# Editing a minibinder against a bacterial PqqD family protein

The target was a bacterial protein of the PqqD family, possibly a single domain of it. Its binding site spanned a set of strands, their neighboring loops and an adjoining helical surface. The binder was an 85-residue helical miniprotein. Every structure here, and every gain, loss or tie, was computed rather than measured.

Target sequence: MKENYIIKNNRIISRLIDGKMVILNSEGKTLYILNEIGTKIWELCDGSNRIKDIVSKLCHEYDIEKDIAKKDVLDFVNQLLQADLLFVSKDSGQE

Starting binder: MEFFRPNERELLALIASIISELRELLEDEGEEDVDDMTLDELERVLERQGRKIERLAREHGDEEYDEYAFLYYVARYLIERARRQ

The predicted pose of the binder on its target:
């Protein structure tokens, strides 16, 4: 089964403030504040990574158990997709 | 993997951090320590900053001050969130 790549909605404004990613939705009505790991996941949603790639990179950097990381990444990314902060793409964005 | 859910103290710290950043960007002369301000004091400083941002955007073009406006709106949002707690 082919996994989709995860990319930020380009209309979303975000800024790192006091070490936390702050994201305002496109309507300017809802503010999302991410912790350290959420911020890292957000940064990895750049069109070059699928869920499995994000999980692998987090496990490498943070010494997190893979099954736990997979569940947490899926739940988090799905929340951001539902809020229209992220999109999915079938292409990696490579050449 | 969770959203950061700030308590009242953390909200005040975020608001103060934004105001400090806006002071530097606006080259404001305020010298009061924002870390010791009450929510009301922080709001008064932010409102002055907002008026200055609006004036500068009119004079020099809105696009040059998009980052200032973003910081202002985030601080306003956090103040409202803190008042509801």
């Amino acid at each position: 089964m082919k996994e989709n790549y995860i990319i930020k909605n380009n209309r979303i404004i975000s800024r790192l403030i006091d070490g936390k990613m702050v994201i305002l939705n496109s309507e300017g009505k809802t503010l999302y504040i991410l912790n350290e790991i959420g911020t890292k996941i957000w940064e990895l949603c750049d069109g070059s990574n699928r869920i499995k790639d994000i999980v692998s990179k987090l496990c490498h950097e943070y010494d997190i158990e893979k099954d736990i990381a997979k569940k947490d990444v899926l739940d988090f990314v799905n929340q951001l997709l539902q809020a229209d902060l992220l999109f999915v793409s079938k292409d990696s964005g490579q050449e | 993997m969770e959203f950061f859910r700030p308590n009242e103290r953390e909200l005040l710290a975020l608001i103060a951090s934004i105001i400090s950043e806006l002071r530097e960007l606006l080259e404001d002369e305020g010298e009061e320590d924002v870390d010791d301000m009450t929510l009301d004091e922080l709001e008064r400083v932010l409102e002055r900053q907002g008026r200055k941002i609006e004036r500068l955007a009119r004079e020099h073009g809105d696009e040059e001050y998009d980052e200032y406006a973003f910081l202002y709106y985030v601080a306003r949002y956090l103040i409202e969130r803190a008042r509801r707690q």

The binder met the target through its N-terminal loop and its first and third helices. Each candidate was made from the current lead, initially the starting design, and compared with it.

## Tryptophan in place of Phe4, lysine in place of Glu67, tyrosine in place of Phe70, phenylalanine in place of Leu78

In the binder's loop, Phe4 lay against target Lys20, Ile33 and Asn35, with a backbone hydrogen bond to Ile33. On helix 3, Glu67 formed a salt bridge with target Arg15, Phe70 touched Ile13, Arg15 and Leu24, and Leu78 touched Leu31.

The candidate ranked far lower. Trp4 kept the old contacts, Tyr70 traded target Arg15 for hydrogen bonds to the Ile13 and Val22 backbones, and Phe78 additionally reached Ile33. Lys67 lost its partner. Placing a positive charge near an arginine may have hurt, but the edits could not be separated.

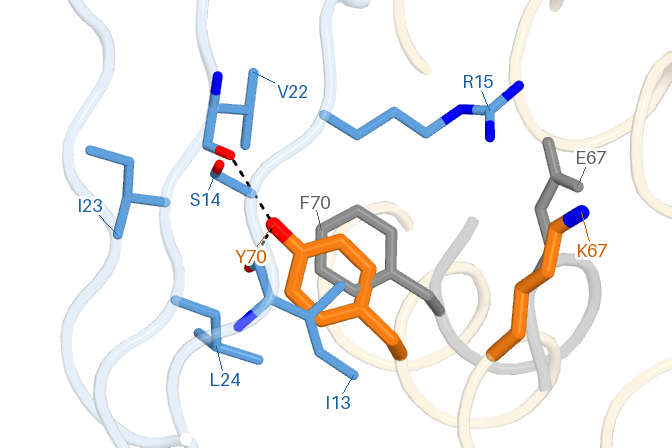
Tyrosine in place of Phe70 and lysine in place of Glu67 near target Ile13, Arg15, Val22 and Leu24, with old side chains gray, new ones orange and target residues blue. Each close-up shows one of several predicted models, with close polar atoms joined by dashes; the text goes by what most predictions agree on, which may be fewer bonds.

## Methionine in place of Phe4, valine in place of Phe70, methionine in place of Leu71, isoleucine in place of Leu78

These edits removed the binder's rings beside target Ile33 and Ile13. They also replaced two helix 3 leucines: Leu71, which grazed target Arg15 and Ile17, and Leu78, which touched Leu31.

The modelled interaction got weaker. Met4 moved to target Tyr32, Leu34, Phe76 and Gln79 and lost its backbone bond, while Val70 only brushed Ile13. Met71 touched Arg15, and Ile78 stayed on Leu31. Losing either ring's broad surface could have contributed.

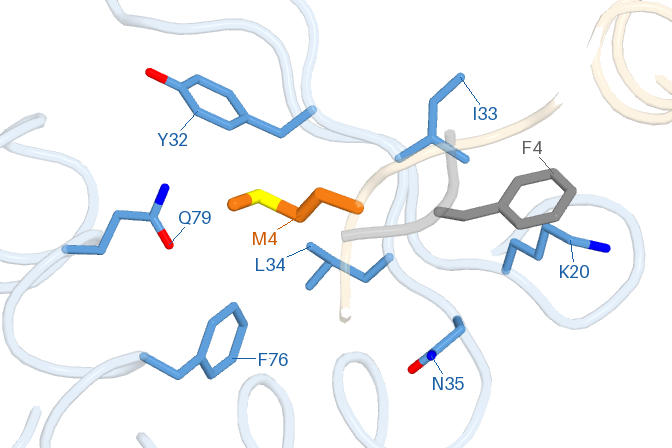
Methionine in place of Phe4, with target Lys20, Tyr32, Ile33, Leu34, Phe76 and Gln79.

## Leucine in place of Phe3

The binder's loop residue Phe3 sat in a largely hydrophobic patch formed by target Leu34, Phe76, Gln79 and Leu80.

This edit was predicted to impair binding. Leu3 made only glancing contacts, and binder Pro6 came off target Ile33, although Glu2 gained contacts with Ile37 and Gly38. Leucine was probably too small to fill the space as the ring had.

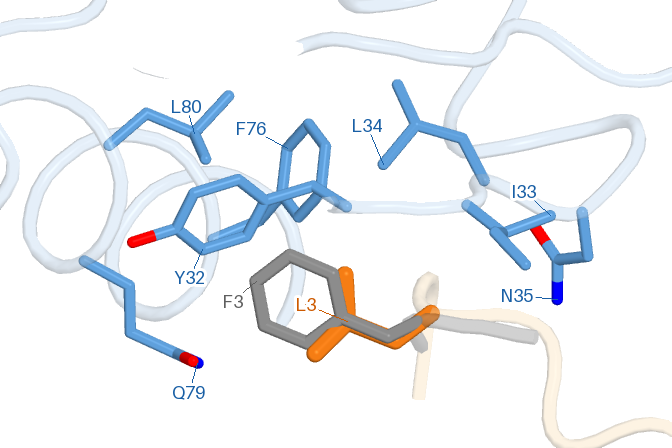
Leucine in place of Phe3 beside target Leu34, Phe76, Gln79 and Leu80.

## Glutamate in place of Met1, lysine in place of Glu67, glutamate in place of Tyr77, histidine in place of Leu78

The binder's Met1 rested against target Ile37 and Asp72. On helix 3, Glu67 paired with target Arg15, while Tyr77 and Leu78 covered Leu31.

The candidate underperformed badly in silico, and the binder could not be placed reliably. Polar groups around a leucine and like charges beside target Asp72 and Arg15 were all plausible liabilities, though none was tested alone.

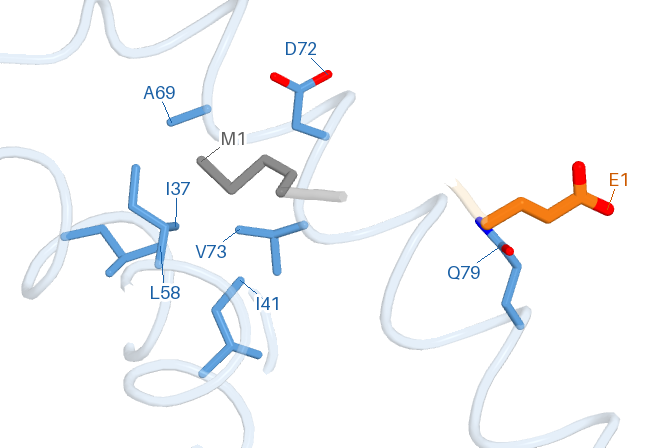
Glutamate in place of Met1 near target Ile37 and Asp72, with the variant laid onto the earlier design's pose.

## Aspartate in place of Glu21

On the binder's first helix, Glu21 formed a salt bridge with target Arg15.

Shortening it was predicted to be neutral. Asp21 found no lasting partner, and binder Glu67 also lost its bridge to Arg15. Binder Ser17 and Leu71 gained contacts with target Asp18 and Ile17, respectively. Either these compensated or the bridges contributed little, as is common for exposed ion pairs. The lead stayed unchanged.

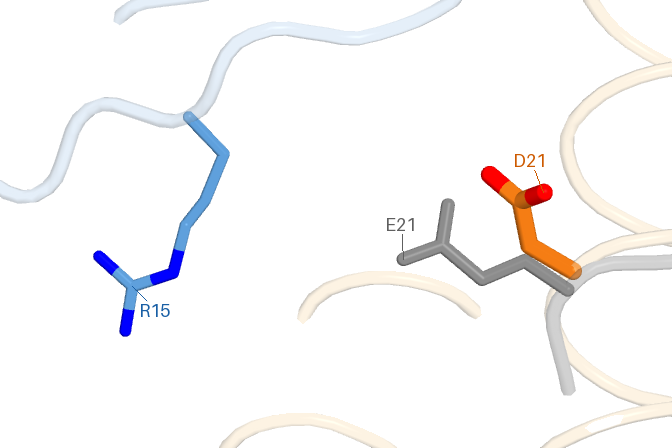
Aspartate in place of Glu21 near target Arg15.

## Asparagine in place of Phe4

Binder Phe4 lay along target Lys20, Ile33 and Asn35, its backbone bonded to Ile33.

With asparagine, the design ranked lower. The new residue merely skimmed target Ile33, Leu34 and Gln79, and the backbone bond disappeared. A small polar side chain apparently could not hold the loop against the strand.

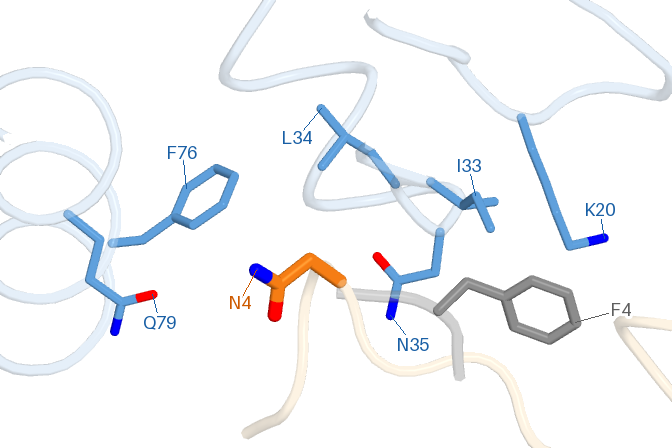
Asparagine in place of Phe4 near target Lys20, Ile33, Leu34, Asn35 and Gln79.

## Phenylalanine in place of Met1, tryptophan in place of Phe3, tyrosine in place of Leu14, alanine in place of Ser17

In the binder's loop, Met1 touched target Ile37 and Asp72, and Phe3 occupied the patch around Phe76. On helix 1, Leu14 and Ser17 lightly brushed target Ile17 and Asp18, with Leu14 also near Ile33.

Together, the edits were predicted to be strongly deleterious. No dependable binding pose emerged. The added aromatic bulk may have crowded the interface, but no single edit could be blamed.

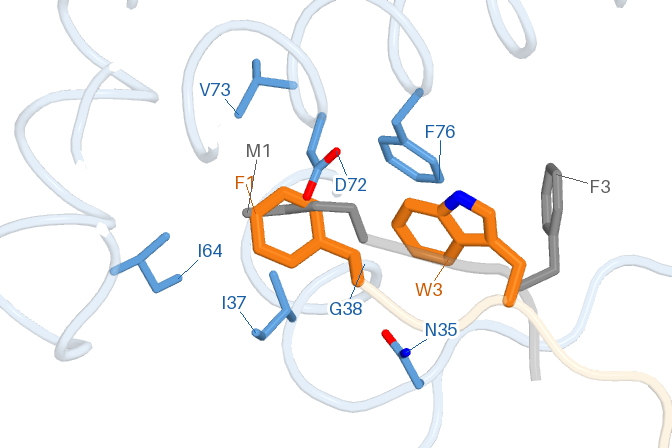
Tryptophan in place of Phe3 and phenylalanine in place of Met1, with target Asn35, Ile37, Asp72 and Phe76.

## Tryptophan in place of Val74

Val74, on the binder's third helix, faced target Val22 and Leu31.

The modelled interaction became much weaker, and the binder's placement was uncertain. The helix probably lay too close to the target's strands to admit an indole ring.

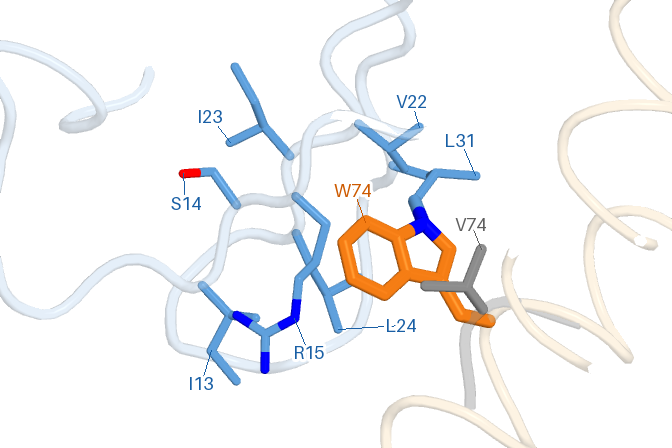
Tryptophan in place of Val74, with target Val22, Leu24 and Leu31.

## Tyrosine in place of Phe70

Binder Phe70, which touched target Ile13, Arg15 and Leu24, was now edited alone.

The ranking hardly moved, and the edit was not kept. Tyr70 retained target Ile13 and Leu24 and hydrogen-bonded to the Ile13 backbone. However, it left Arg15, and binder Val74 lost Val22, so gains and losses may have cancelled. This edit alone therefore did not account for the first candidate's drop.

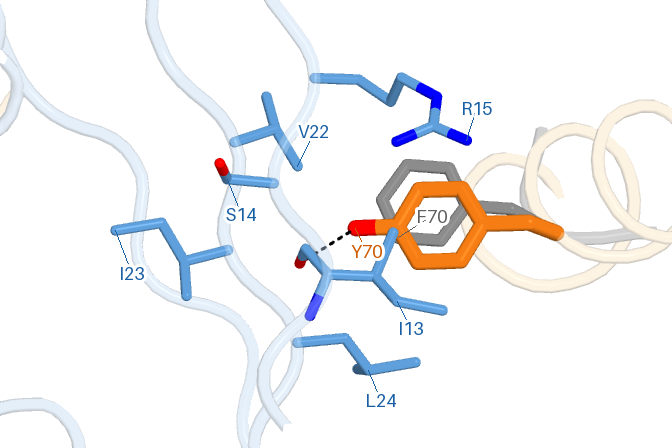
Tyrosine in place of Phe70 among target Ile13, Arg15, Val22 and Leu24.

## Methionine in place of Phe3

This edit returned to the binder ring that nestled against target Leu34, Phe76, Gln79 and Leu80.

Methionine underperformed in silico. It left that patch and touched only target Tyr32. Taken with leucine, this suggested that the patch needed phenylalanine's size and flat shape as well as its hydrophobicity.

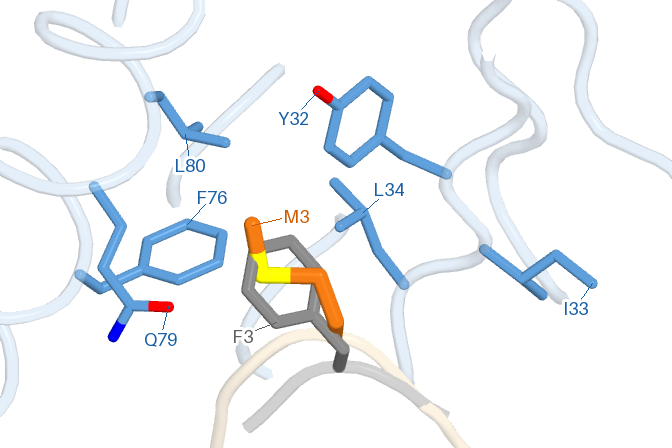
Methionine in place of Phe3, with target Tyr32, Leu34, Phe76 and Leu80.

## Leucine in place of Phe4

Here an aliphatic side chain replaced the binder ring spanning target Lys20, Ile33 and Asn35.

Binding was predicted to suffer. Leu4 shifted to target Leu34 and Phe76 and lost the backbone bond to Ile33. Methionine and asparagine had lost it too, whereas tryptophan had kept it, so an aromatic ring seemed to hold this loop in register.

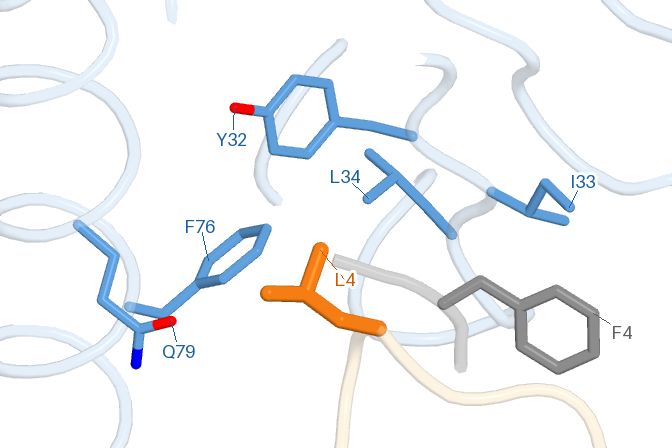
Leucine in place of Phe4 near target Ile33, Leu34 and Phe76, with the old binder laid onto the new pose.

## Alanine in place of Val74

This edit trimmed the helix 3 side chain that contacted target Val22 and Leu31.

The candidate ranked higher and became the current lead. Ala74 itself made only faint contact, but binder Phe70 gained target Val22 and binder Leu14 settled against target Ile33. A smaller side chain probably let its neighbors seat more closely, consistent with tryptophan's large penalty here.

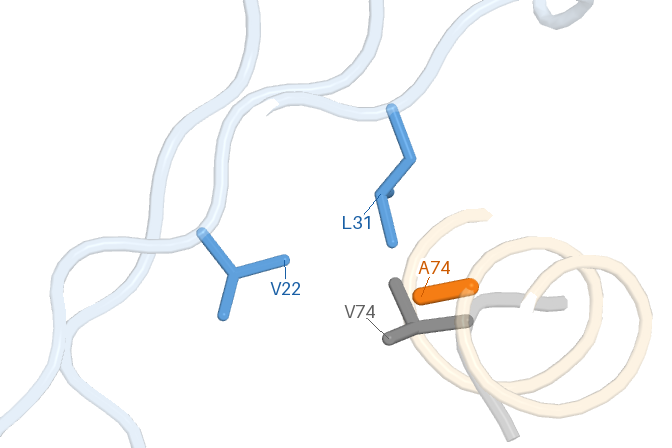
Alanine in place of Val74 facing target Val22 and Leu31.

## Isoleucine in place of Tyr77

In the current lead, Tyr77 on helix 3 lay across target Lys29, Thr30 and Leu31.

Isoleucine was predicted to improve binding and was carried forward with Ala74. It kept target Lys29 and Leu31 but gave up Thr30. A compact hydrophobe may have fitted this edge better, although the contacts alone did not explain the gain.

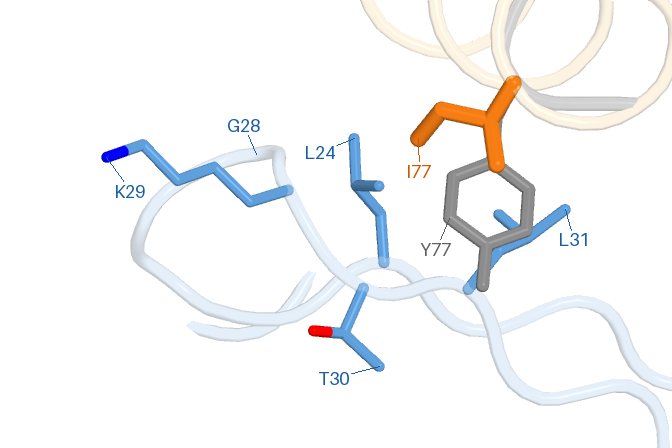
Isoleucine in place of Tyr77 beside target Lys29, Thr30 and Leu31.

## Tyrosine in place of Phe4, serine in place of Ala13, methionine in place of Leu14, arginine in place of Asp66

Binder Phe4 now touched target Lys20, Ile33, Leu34 and Asn35. On helix 1, Ala13 had no consistent partner, and Leu14 touched target Ile17 and Ile33. Asp66 on helix 3 grazed target Ile13.

This candidate outperformed the current lead in silico, and all four edits were kept. Tyr4 preserved the ring's contacts and the backbone bond. Ser13 hydrogen-bonded to target Asp18, and Met14 lay against Lys20 and Ile33. Arg66 touched target Ile13 and hydrogen-bonded to the Arg11 backbone. Adding polar bonds around an intact hydrophobic center may have helped, but the credit belonged to the set.

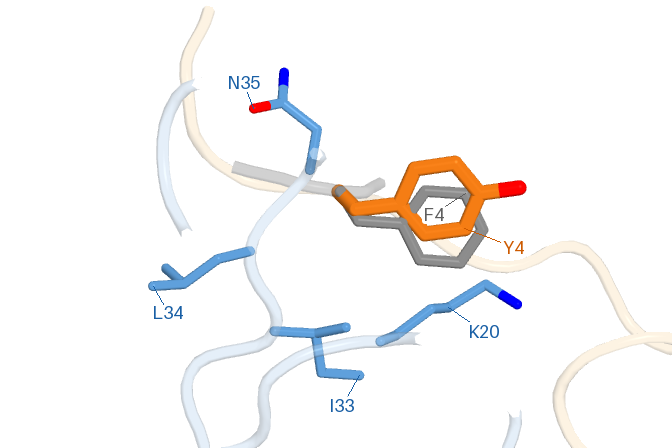
Tyrosine in place of Phe4 against target Lys20, Ile33, Leu34 and Asn35.

## Leucine in place of Glu2

The binder's loop residue Glu2 made a backbone hydrogen bond with target Asn35, touched Ile37, Gly38 and Phe76, and sat near the like-charged Asp72.

The edit was predicted to be neutral and was not adopted. Leu2 kept those contacts and also touched Asp72. Since removing the charge brought no clear gain, the backbone bond may have mattered more than the side chain.

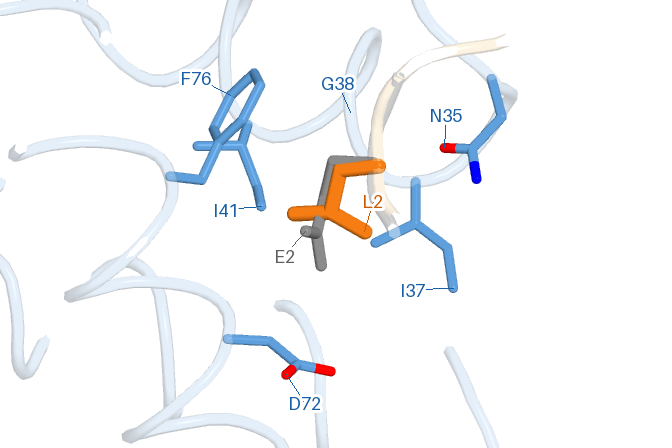
Leucine in place of Glu2 near target Asn35, Ile37, Gly38, Asp72 and Phe76.

## Lysine in place of Met14

Met14, on the binder's first helix, rested against target Lys20 and Ile33.

Lysine ranked far lower and was dropped. It formed a salt bridge with target Asp18 and a hydrogen bond to the Ile17 backbone, but abandoned Ile33. Binder Pro6 also left Ile33, and Ser13 and Arg66 lost their hydrogen bonds. The new ion pair probably could not repay the lost hydrophobic cover and the disturbance around it.

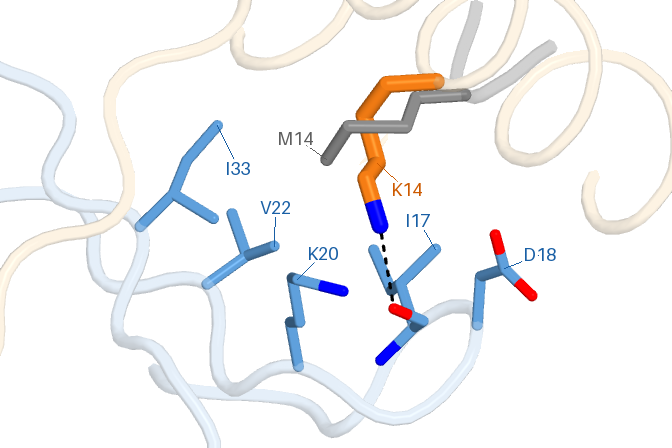
Lysine in place of Met14 among target Ile17, Asp18, Lys20 and Ile33.

## The final design and what this target wants

The best design carried Tyr4, Ser13, Met14, Arg66, Ala74 and Ile77. It ranked far higher than the start, with a confidently predicted interface.

Final binder: MEFYRPNERELLSMIASIISELRELLEDEGEEDVDDMTLDELERVLERQGRKIERLAREHGDEEYREYAFLYYAARILIERARRQ

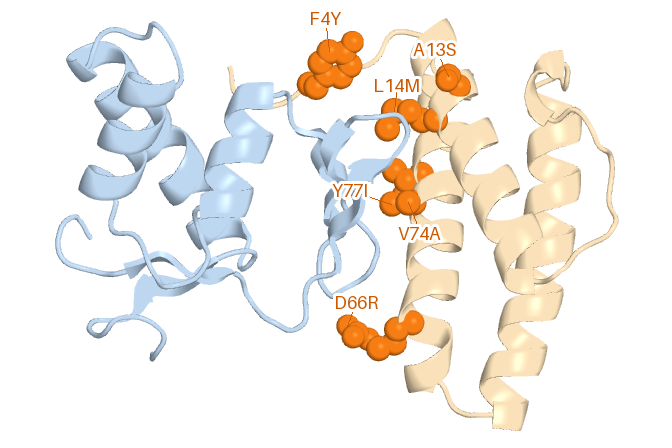
The whole final complex, with the target pale blue, the binder pale orange and side chains that differ from the start as orange spheres.

In the binder's loop, the predictions favored phenylalanine at position 3, against target Leu34, Phe76 and Leu80. They favored phenylalanine or tyrosine at position 4, with its backbone bonded to target Ile33. Smaller, non-aromatic replacements ranked lower at both, while position 2 accepted glutamate or leucine.

On the binder's helices, they favored a hydrophobe at 14 covering target Ile33 and a small residue at 74 facing Val22. Isoleucine at 77 was preferred to tyrosine beside target Leu31, which binder Leu78 also covered. Either phenylalanine or tyrosine served at 70, over target Ile13 and Leu24.

Polar contacts were less clear-cut. Binder Ser13 and Arg66 were supported only within a group of edits, and the salt bridges to target Arg15 could be lost without a predicted net cost. Lysine at binder position 67 appeared only in much lower-ranked combinations. The clearest things to avoid were bulk at 74 and lysine at 14, even when that lysine gained a salt bridge.